How mutations in a small designed protein change its predicted fit to a bacterial receiver protein

The target is a response regulator receiver protein from bacteria, possibly one domain of a longer chain: MDNSQGKILIVEDELIIAKSLARQLEKFMYEVVGIVSTGEKALAKIESDPPDLVLMDIVIAGEMDGIETAQKIQERFQIPVIYLTAYSDEETLKRVQESGSYGYILKPYKQREVHAAIMMALSRDQTFIHPEETE
The binder is a 93-residue designed miniprotein, and this is its starting sequence: SREELEREVRRIIQKLLDALALAALRAEDEEEYERASRAFFMLRRIFREHSSEELEEFLEKNREVFRRFLEAIRRGEDAREALAEFLRVVERQ

Predicted starting complex, target first:
Amino acid sequence: MDNSQGKILIVEDELIIAKSLARQLEKFMYEVVGIVSTGEKALAKIESDPPDLVLMDIVIAGEMDGIETAQKIQERFQIPVIYLTAYSDEETLKRVQESGSYGYILKPYKQREVHAAIMMALSRDQTFIHPEETE
Amino acid sequence: SREELEREVRRIIQKLLDALALAALRAEDEEEYERASRAFFMLRRIFREHSSEELEEFLEKNREVFRRFLEAIRRGEDAREALAEFLRVVERQ
Repeated sequence: MDNSQGKILIVEDELIIAKSLARQLEKFMYEVVGIVSTGEKALAKIESDPPDLVLMDIVIAGEMDGIETAQKIQERFQIPVIYLTAYSDEETLKRVQESGSYGYILKPYKQREVHAAIMMALSRDQTFIHPEETE
Repeated sequence: SREELEREVRRIIQKLLDALALAALRAEDEEEYERASRAFFMLRRIFREHSSEELEEFLEKNREVFRRFLEAIRRGEDAREALAEFLRVVERQ
């Protein structure tokens, strides 16, 4: 039986950062279903192995940025997305706030902040019924 | 109806989970954080593993514990005692 706290997809093009984050999540009993570096790969991964939540770096490789990718994910799959952001400028922060996401986490982030943000997002997930009924 | 019961149970559980996540976010020390996190995932597991009728019975049996916790969180008050009681309730289930 699957006893994980939930399935998480990480979208981050800096692999060392992504692997460190995955290790932290696994300590909280989350299952990391993948680490991908582009929005296109994220969409493909979600179609094949849908997670319960996506952690999305705003700046990623490829043609779409993280905010554009997150909007597509939420529109097509209704999966909550939490942004990972450097809190760099006012215009970027406005885009994050206007995207209507389930939250954001500032880099460098602490384990407790990541875990708490995921808990908040999971409490609001409209697909919170039975994992096997989502397909 | 069963459909109404399922909707009401889910609504109450989601409210409790949101309050536990907020308690974890507000936690001032590691013990408080760990209690909130533990209660959160135990309650999620209880919701997943039980029928709506069983969940309604569980919620009703422990109504005062859950009400006190929700009130403490809503008011921004110290919730440590209410959280400890909440955790004991979910651990017994």

Receiver proteins of this family commonly act as switches in bacterial signalling. The site on the target is mostly helical and mixes two kinds of surface. Phe28, Ala116, Met119, Met120, Leu122, Phe128 and Ile129 offer nonpolar contacts, while Arg112, Glu113, His115, Ser123, Arg124 and Gln126 offer charge or polarity. Loop residues, including Gln5, Tyr30 and His130, lie at the edges. The binder meets this surface with its first two helices and the loop between them. Every structure and every outcome below is computed, none measured: the complexes are predicted, then judged at their interface.

Take the starting binder as the working design. What happens if one candidate carries Phe41His and Arg45Ser? Phe41, on the second helix, packs against the target's Gln5, Tyr30, His115 and Met119. Arg45 has no steady contact with the target.

Result: The pair is predicted to be deleterious, and the working design stays as it is. The complex is no longer placed with confidence, so no new contacts can be read. Histidine is more polar than phenylalanine, which probably suits Met119 and Tyr30 less well.

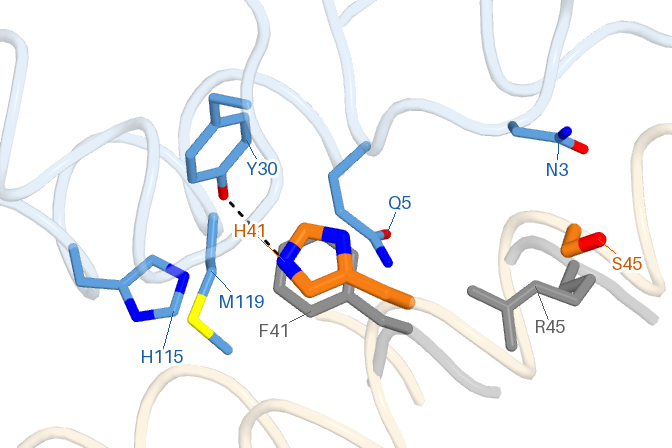
Close-up of Phe41His and Arg45Ser, with the old side chains in gray, the new ones in orange and the target's Asn3, Gln5, Tyr30, His115 and Met119 in blue. In every panel, a dashed line is a polar contact in that particular model; a bond that most other predictions lack is treated as absent in the text.

Could a subtler change do better? The next candidate combines Asp29Glu, in the loop, with Phe40Tyr, on the second helix. Asp29 makes only slight contact with target Arg112, while Phe40 packs against target Met119 and Ser123.

Result: This candidate comes out behind in the prediction and is dropped. Again the model finds no dependable placement. Tyrosine keeps the ring but adds a hydroxyl, which may be unwelcome beside Met119; the pair was not separated, so this is tentative.

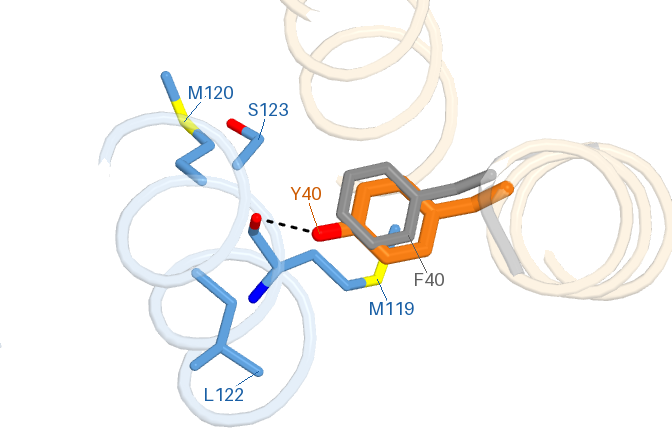
Close-up of Phe40Tyr, with the target's Met119, Met120, Leu122 and Ser123.

What if position 40 becomes charged and a neighbouring contact grows? The mutations are Ala21Ile and Phe40Arg. Ala21, on the first helix, rests against target Met119 and Met120; Phe40 still covers Met119 and Ser123.

Result: Predicted affinity decreases, and the working design is kept. The binding pose is uncertain, so the new side chains cannot be assigned contacts. A likely reason is that arginine puts charge where an aromatic ring had faced Met119, though Ala21Ile may share the blame.

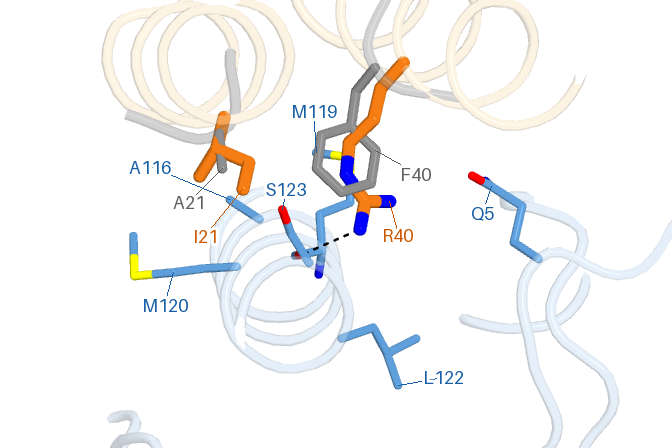
Close-up of Phe40Arg and Ala21Ile, with the target's Gln5, Ala116, Met119, Met120, Leu122 and Ser123.

Now consider Ile12Arg with Asp18Glu, both on the first helix. Ile12 has no steady contact with the target. Asp18 hydrogen-bonds to target Ser123 and forms a salt bridge with target Arg124. Does a longer acid help or hurt?

Result: The predicted effect is positive, and both mutations enter the working design. Glu18 keeps the salt bridge with Arg124 but not the hydrogen bond to Ser123, and Arg12 still touches nothing steadily. Preserving the negative charge opposite Arg124 probably matters, but the contacts do not explain the gain itself.

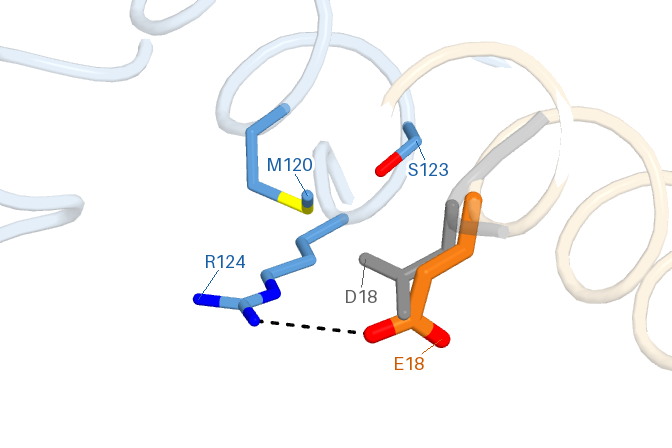
Close-up of Asp18Glu, with the target's Met120, Ser123 and Arg124.

How does the second helix take Ala36Phe and Arg44Val together? Ala36 only grazes target Met119. Arg44 forms a salt bridge with target Asp52 and packs against target Leu122 and Phe128.

Result: The pair is predicted to be neutral, so it is not carried forward. Phe36 still only grazes Met119, and Val44 keeps Phe128 while losing Leu122 and Asp52. Elsewhere, binder Arg10 gains Gln126, Leu17 gains Ile129, and the backbone of Asp29 hydrogen-bonds to Arg112, while Tyr33 loses Phe28. The gains may offset the losses.

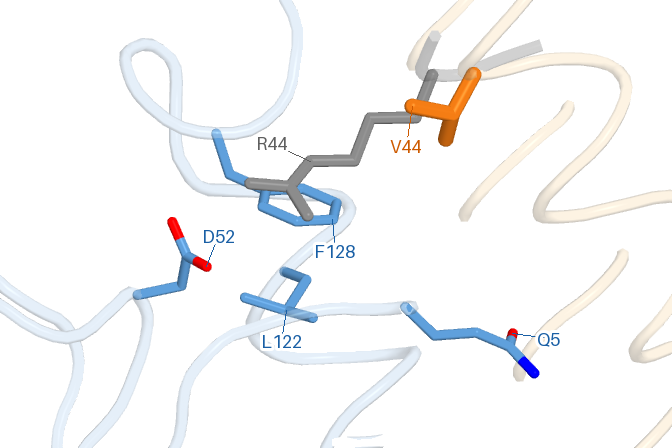
Close-up of Arg44Val, with the target's Gln5, Asp52, Leu122 and Phe128.

Would methionine serve at two contact positions? This candidate has Ala21Met and Arg44Met. Ala21 sits against target Met119 and Met120, and Arg44 has the contacts just described, with Asp52, Leu122 and Phe128.

Result: Predicted affinity decreases sharply, and the candidate is rejected. No trustworthy arrangement emerges from the model. The larger side chain at position 21 may crowd the two target methionines, but the mutations were not tested apart.

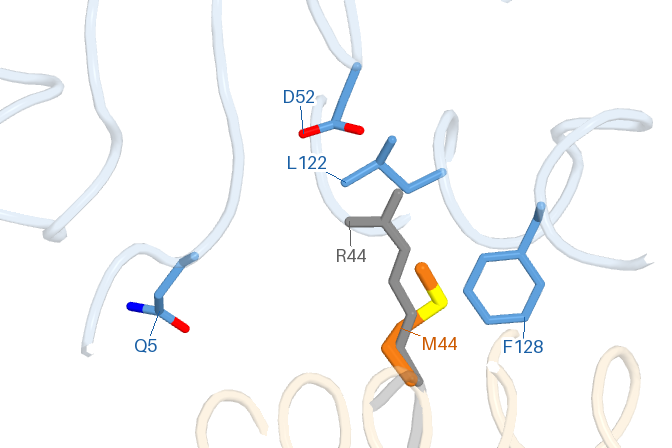
Close-up of Arg44Met, laid onto the earlier design's pose, with the target's Gln5, Asp52, Leu122 and Phe128.

Can the first helix accept larger, more polar side chains through Leu17Tyr and Ala24Lys? In the working design, Leu17 packs against target Ser123 and Ala24 against target Met119.

Result: The pair is predicted to be strongly deleterious, and neither mutation is kept. The pose is too uncertain to show what Tyr17 or Lys24 would touch. Lysine is long and charged, a poor replacement for a small nonpolar residue beside Met119, though Tyr17 could also contribute.

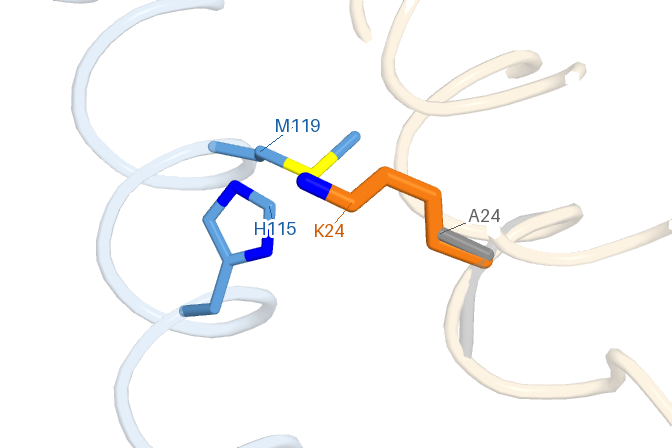
Close-up of Ala24Lys, laid onto the earlier design's pose, with the target's His115 and Met119.

What becomes of the interface when Tyr33 loses its ring and hydroxyl? The candidate pairs Glu3Arg, where Glu3 has no steady target contact, with Tyr33Leu on the second helix. Tyr33 packs against target Phe28, Arg112 and His115, and also hydrogen-bonds to His115.

Result: The candidate comes out ahead in the prediction, and both mutations are carried forward. Leu33 keeps Phe28 and Arg112 but gives up His115, while Arg3 still has no steady contact. Nonpolar leucine plausibly suits Phe28, yet the gain cannot be assigned to either mutation alone.

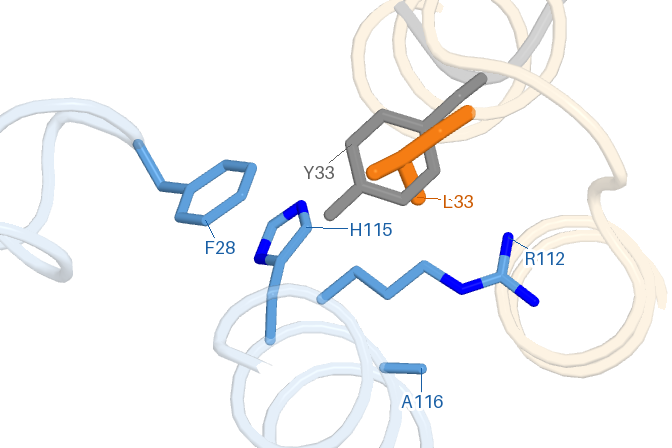
Close-up of Tyr33Leu, with the target's Phe28, Arg112, His115 and Ala116.

Does a tyrosine improve the contact at position 22? The mutations are Arg2Val and Leu22Tyr, both on the first helix. Arg2 has no steady contact with the target, and Leu22 packs against target Met120.

Result: There is next to no predicted effect, and the working design stands. Tyr22 only skims Met120, and Val2 touches nothing steadily. The Leu22 contact therefore seems to contribute little.

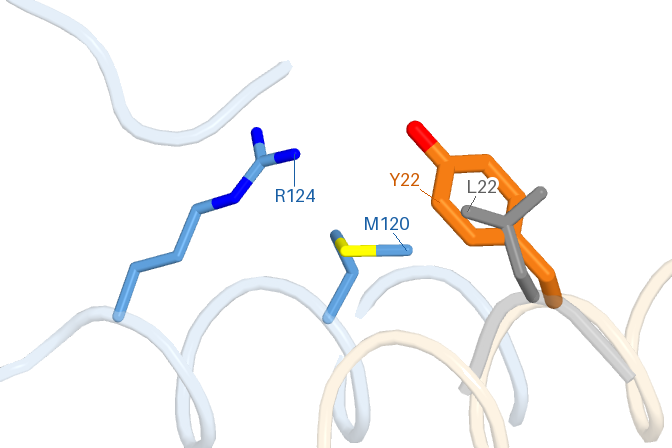
Close-up of Leu22Tyr, with the target's Met120 and Arg124.

Next come Leu33Met and Phe47Ala on the second helix. Leu33 packs against target Phe28 and Arg112, and Phe47 against target Ile129 and His130. Is the large ring at position 47 needed?

Result: The pair is predicted to be neutral and is left out. Met33 keeps both of Leu33's contacts, as might be expected of another nonpolar side chain. Ala47 now meets Phe128 and Ile129, so the smaller residue still finds the nonpolar edge.

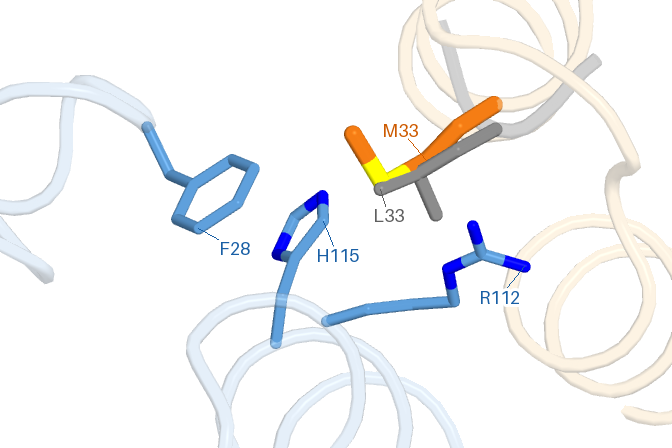
Close-up of Leu33Met, with the target's Phe28, Arg112 and His115.

Suppose Ala24 grows into a nonpolar residue instead of a charged one. This candidate has Ala24Leu and Glu49Ala. Ala24 packs against target Met119; Glu49 has no steady contact.

Result: The predicted effect is negative, and the working design is unchanged. Yet Leu24 gains contacts, reaching Arg112, His115 and Ala116 as well as Met119. Binder Leu17 also gains Ile129 and Arg48 gains Pro131, while Phe41 loses Leu122. More contact is not better here, perhaps because leucine is too bulky for the spot.

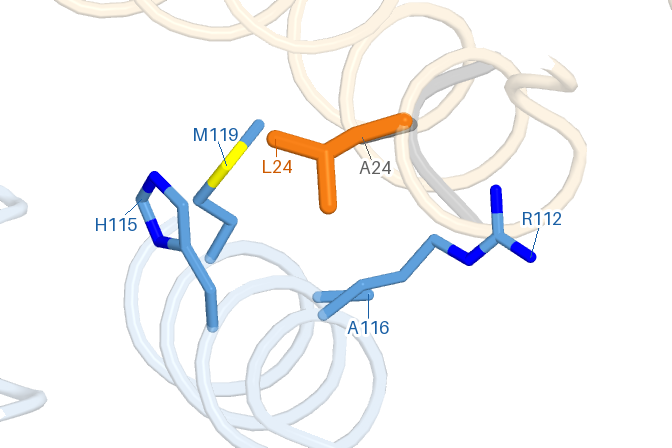
Close-up of Ala24Leu, with the target's Arg112, His115, Ala116 and Met119.

Would more nonpolar surface help near the end of the second helix? The mutations are Arg44Phe and Arg48Leu. Arg44 now packs against target Phe128, and Arg48 lightly brushes target His130.

Result: This candidate falls far behind in the prediction and is discarded. Phe44 still packs against Phe128, while Leu48 has no steady contact. These small changes do not account for so large a drop.

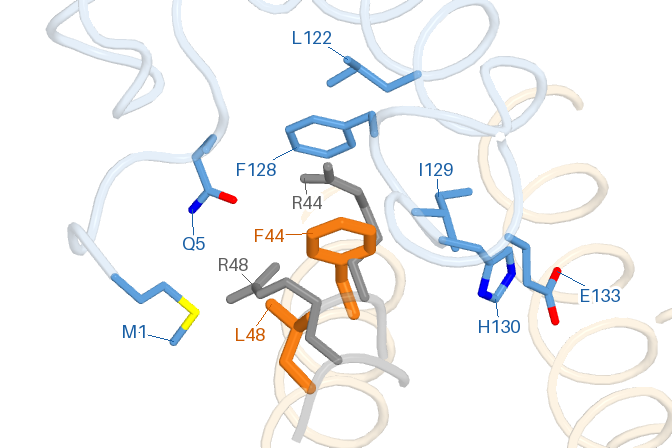
Close-up of Arg44Phe and Arg48Leu, with the target's Met1, Gln5, Leu122, Phe128, Ile129, His130 and Glu133.

How much change does the middle of the first helix allow? Here Ala21Leu is joined by Leu25Glu. Ala21 packs against target Met119 and Met120, and Leu25 against target Ala116.

Result: The pair is predicted to be highly deleterious, so the working design remains. The complex loses its well-defined pose. Glutamate replaces a nonpolar contact with a negative charge, a probable penalty beside Ala116, although Leu21 may add to it.

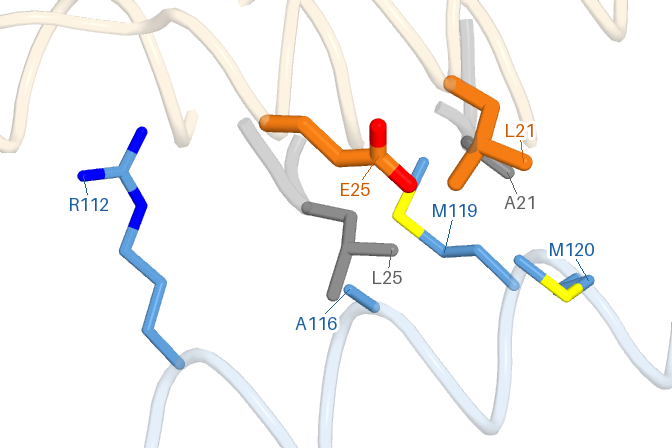
Close-up of Ala21Leu and Leu25Glu, with the target's Arg112, Ala116, Met119 and Met120.

Is an ordinary nonpolar side chain enough at position 40? The candidate combines Gln14Met with Phe40Leu. The Gln14 side chain hydrogen-bonds to the backbone of target Ser123, and Phe40 packs against target Met119 and Ser123.

Result: Predicted affinity drops heavily, and neither mutation is adopted. The model gives no reliable view of the new contacts. Leucine is nonpolar but lacks an aromatic ring, which may be what Met119 favors; Gln14Met clouds the reading.

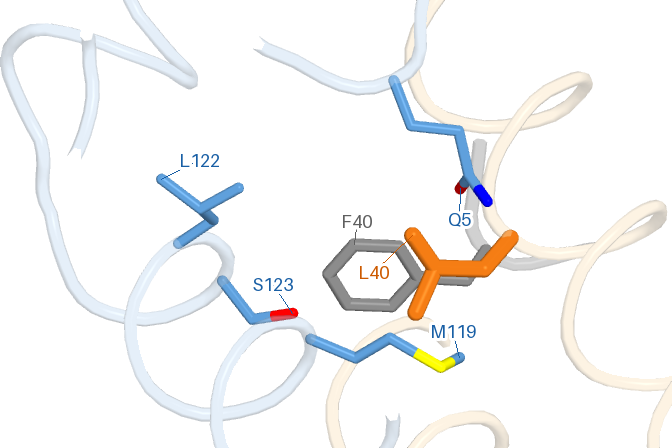
Close-up of Phe40Leu, with the target's Gln5, Met119, Leu122 and Ser123.

What do two prolines do to the second helix? The mutations are Phe40Pro and Arg44Pro, replacing a residue that packs on target Met119 and Ser123 and one that packs on target Phe128.

Result: The pair comes out far behind in the prediction and is refused. Its placement on the target is unresolved. Proline fits poorly inside a helix, so the helix itself is probably disturbed.

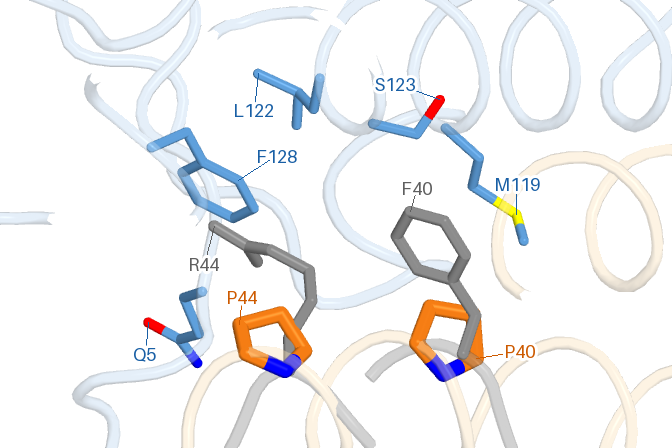
Close-up of Phe40Pro and Arg44Pro, with the target's Gln5, Met119, Leu122, Ser123 and Phe128.

Can a charged residue replace Gln14? Gln14Glu is tried with Phe47Ala. Gln14 hydrogen-bonds to the backbone of target Ser123, and Phe47 packs against target Ile129 and His130.

Result: The predicted effect is negligible, and the working design is retained. Glu14 hydrogen-bonds to Gln126 instead, Ala47 packs against Phe128, and binder Arg10 gains Gln126. One polar contact appears to stand in for another.

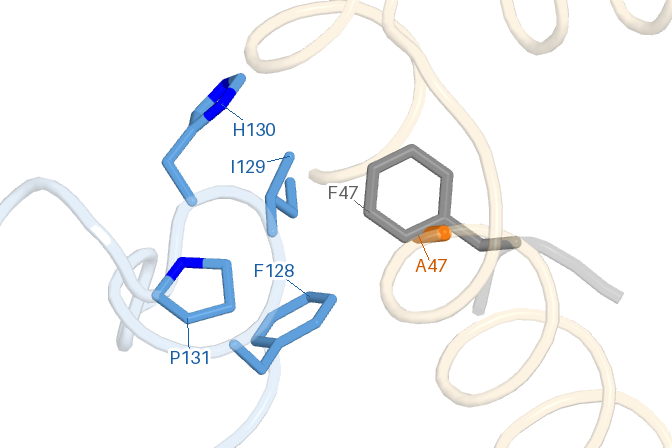
Close-up of Phe47Ala, with the target's Phe128, Ile129, His130 and Pro131.

What if the polar residue moves along the first helix? Gln14Val removes the side chain that bonds to the backbone of target Ser123, while Leu17Gln replaces one that only lightly touches Ser123.

Result: The pair is predicted to be beneficial, and both mutations join the working design. Gln17 packs against Ser123 and hydrogen-bonds to Gln126, while Val14 just grazes both. Elsewhere, Leu25 gains Glu113 and Leu33 loses Arg112. Polar Gln17 probably suits Ser123 and Gln126, but the two mutations were not separated.

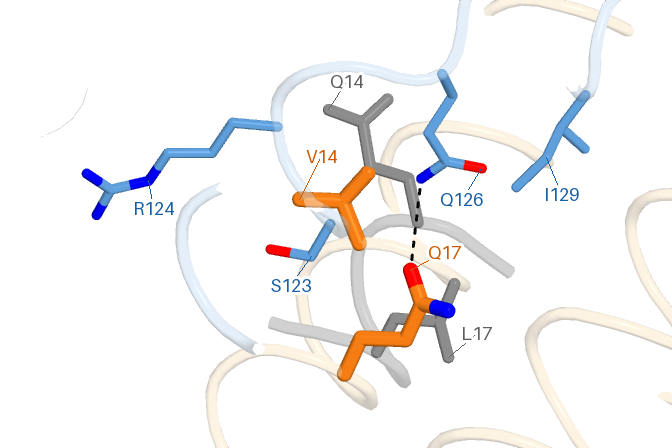
Close-up of Leu17Gln and Gln14Val, with the target's Ser123, Arg124, Gln126 and Ile129.

The best design overall is this latest working design, with Glu3Arg, Ile12Arg, Gln14Val, Leu17Gln, Asp18Glu and Tyr33Leu. It is predicted to be far better than the starting binder: SRRELEREVRRRIVKLQEALALAALRAEDEEELERASRAFFMLRRIFREHSSEELEEFLEKNREVFRRFLEAIRRGEDAREALAEFLRVVERQ

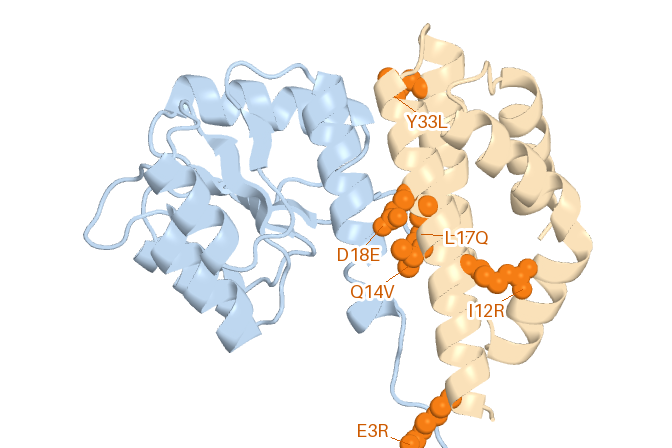
The whole final complex, with the target in pale blue, the binder in pale orange and the side chains that differ from the start as orange spheres.

What does this target want from a binder? The predictions favor a nonpolar center around target Met119. Phenylalanine at binder position 40 looks important: tyrosine, arginine, leucine and proline all fared worse, though always alongside another mutation. Phe41 is also best kept, on the evidence of one paired test. Positions 21 and 24 favor small alanine, since every larger replacement tried lost ground, again in pairs. Leu25 should probably stay nonpolar against Ala116.

Around that center, polarity should match the target. An acid at position 18 faces Arg124, and glutamine at position 17 suits Ser123 and Gln126. Leucine at position 33 fits Phe28, and methionine seems equally acceptable. Position 47 tolerates alanine. Position 44 is harder to read: valine was neutral in its pair, while methionine, phenylalanine and proline came with large predicted losses.

The predictions advise against bulk at positions 21 and 24, charge facing Met119 or Ala116, and proline within the second helix. They also warn against counting contacts alone, since Ala24Leu gained several and still fell behind.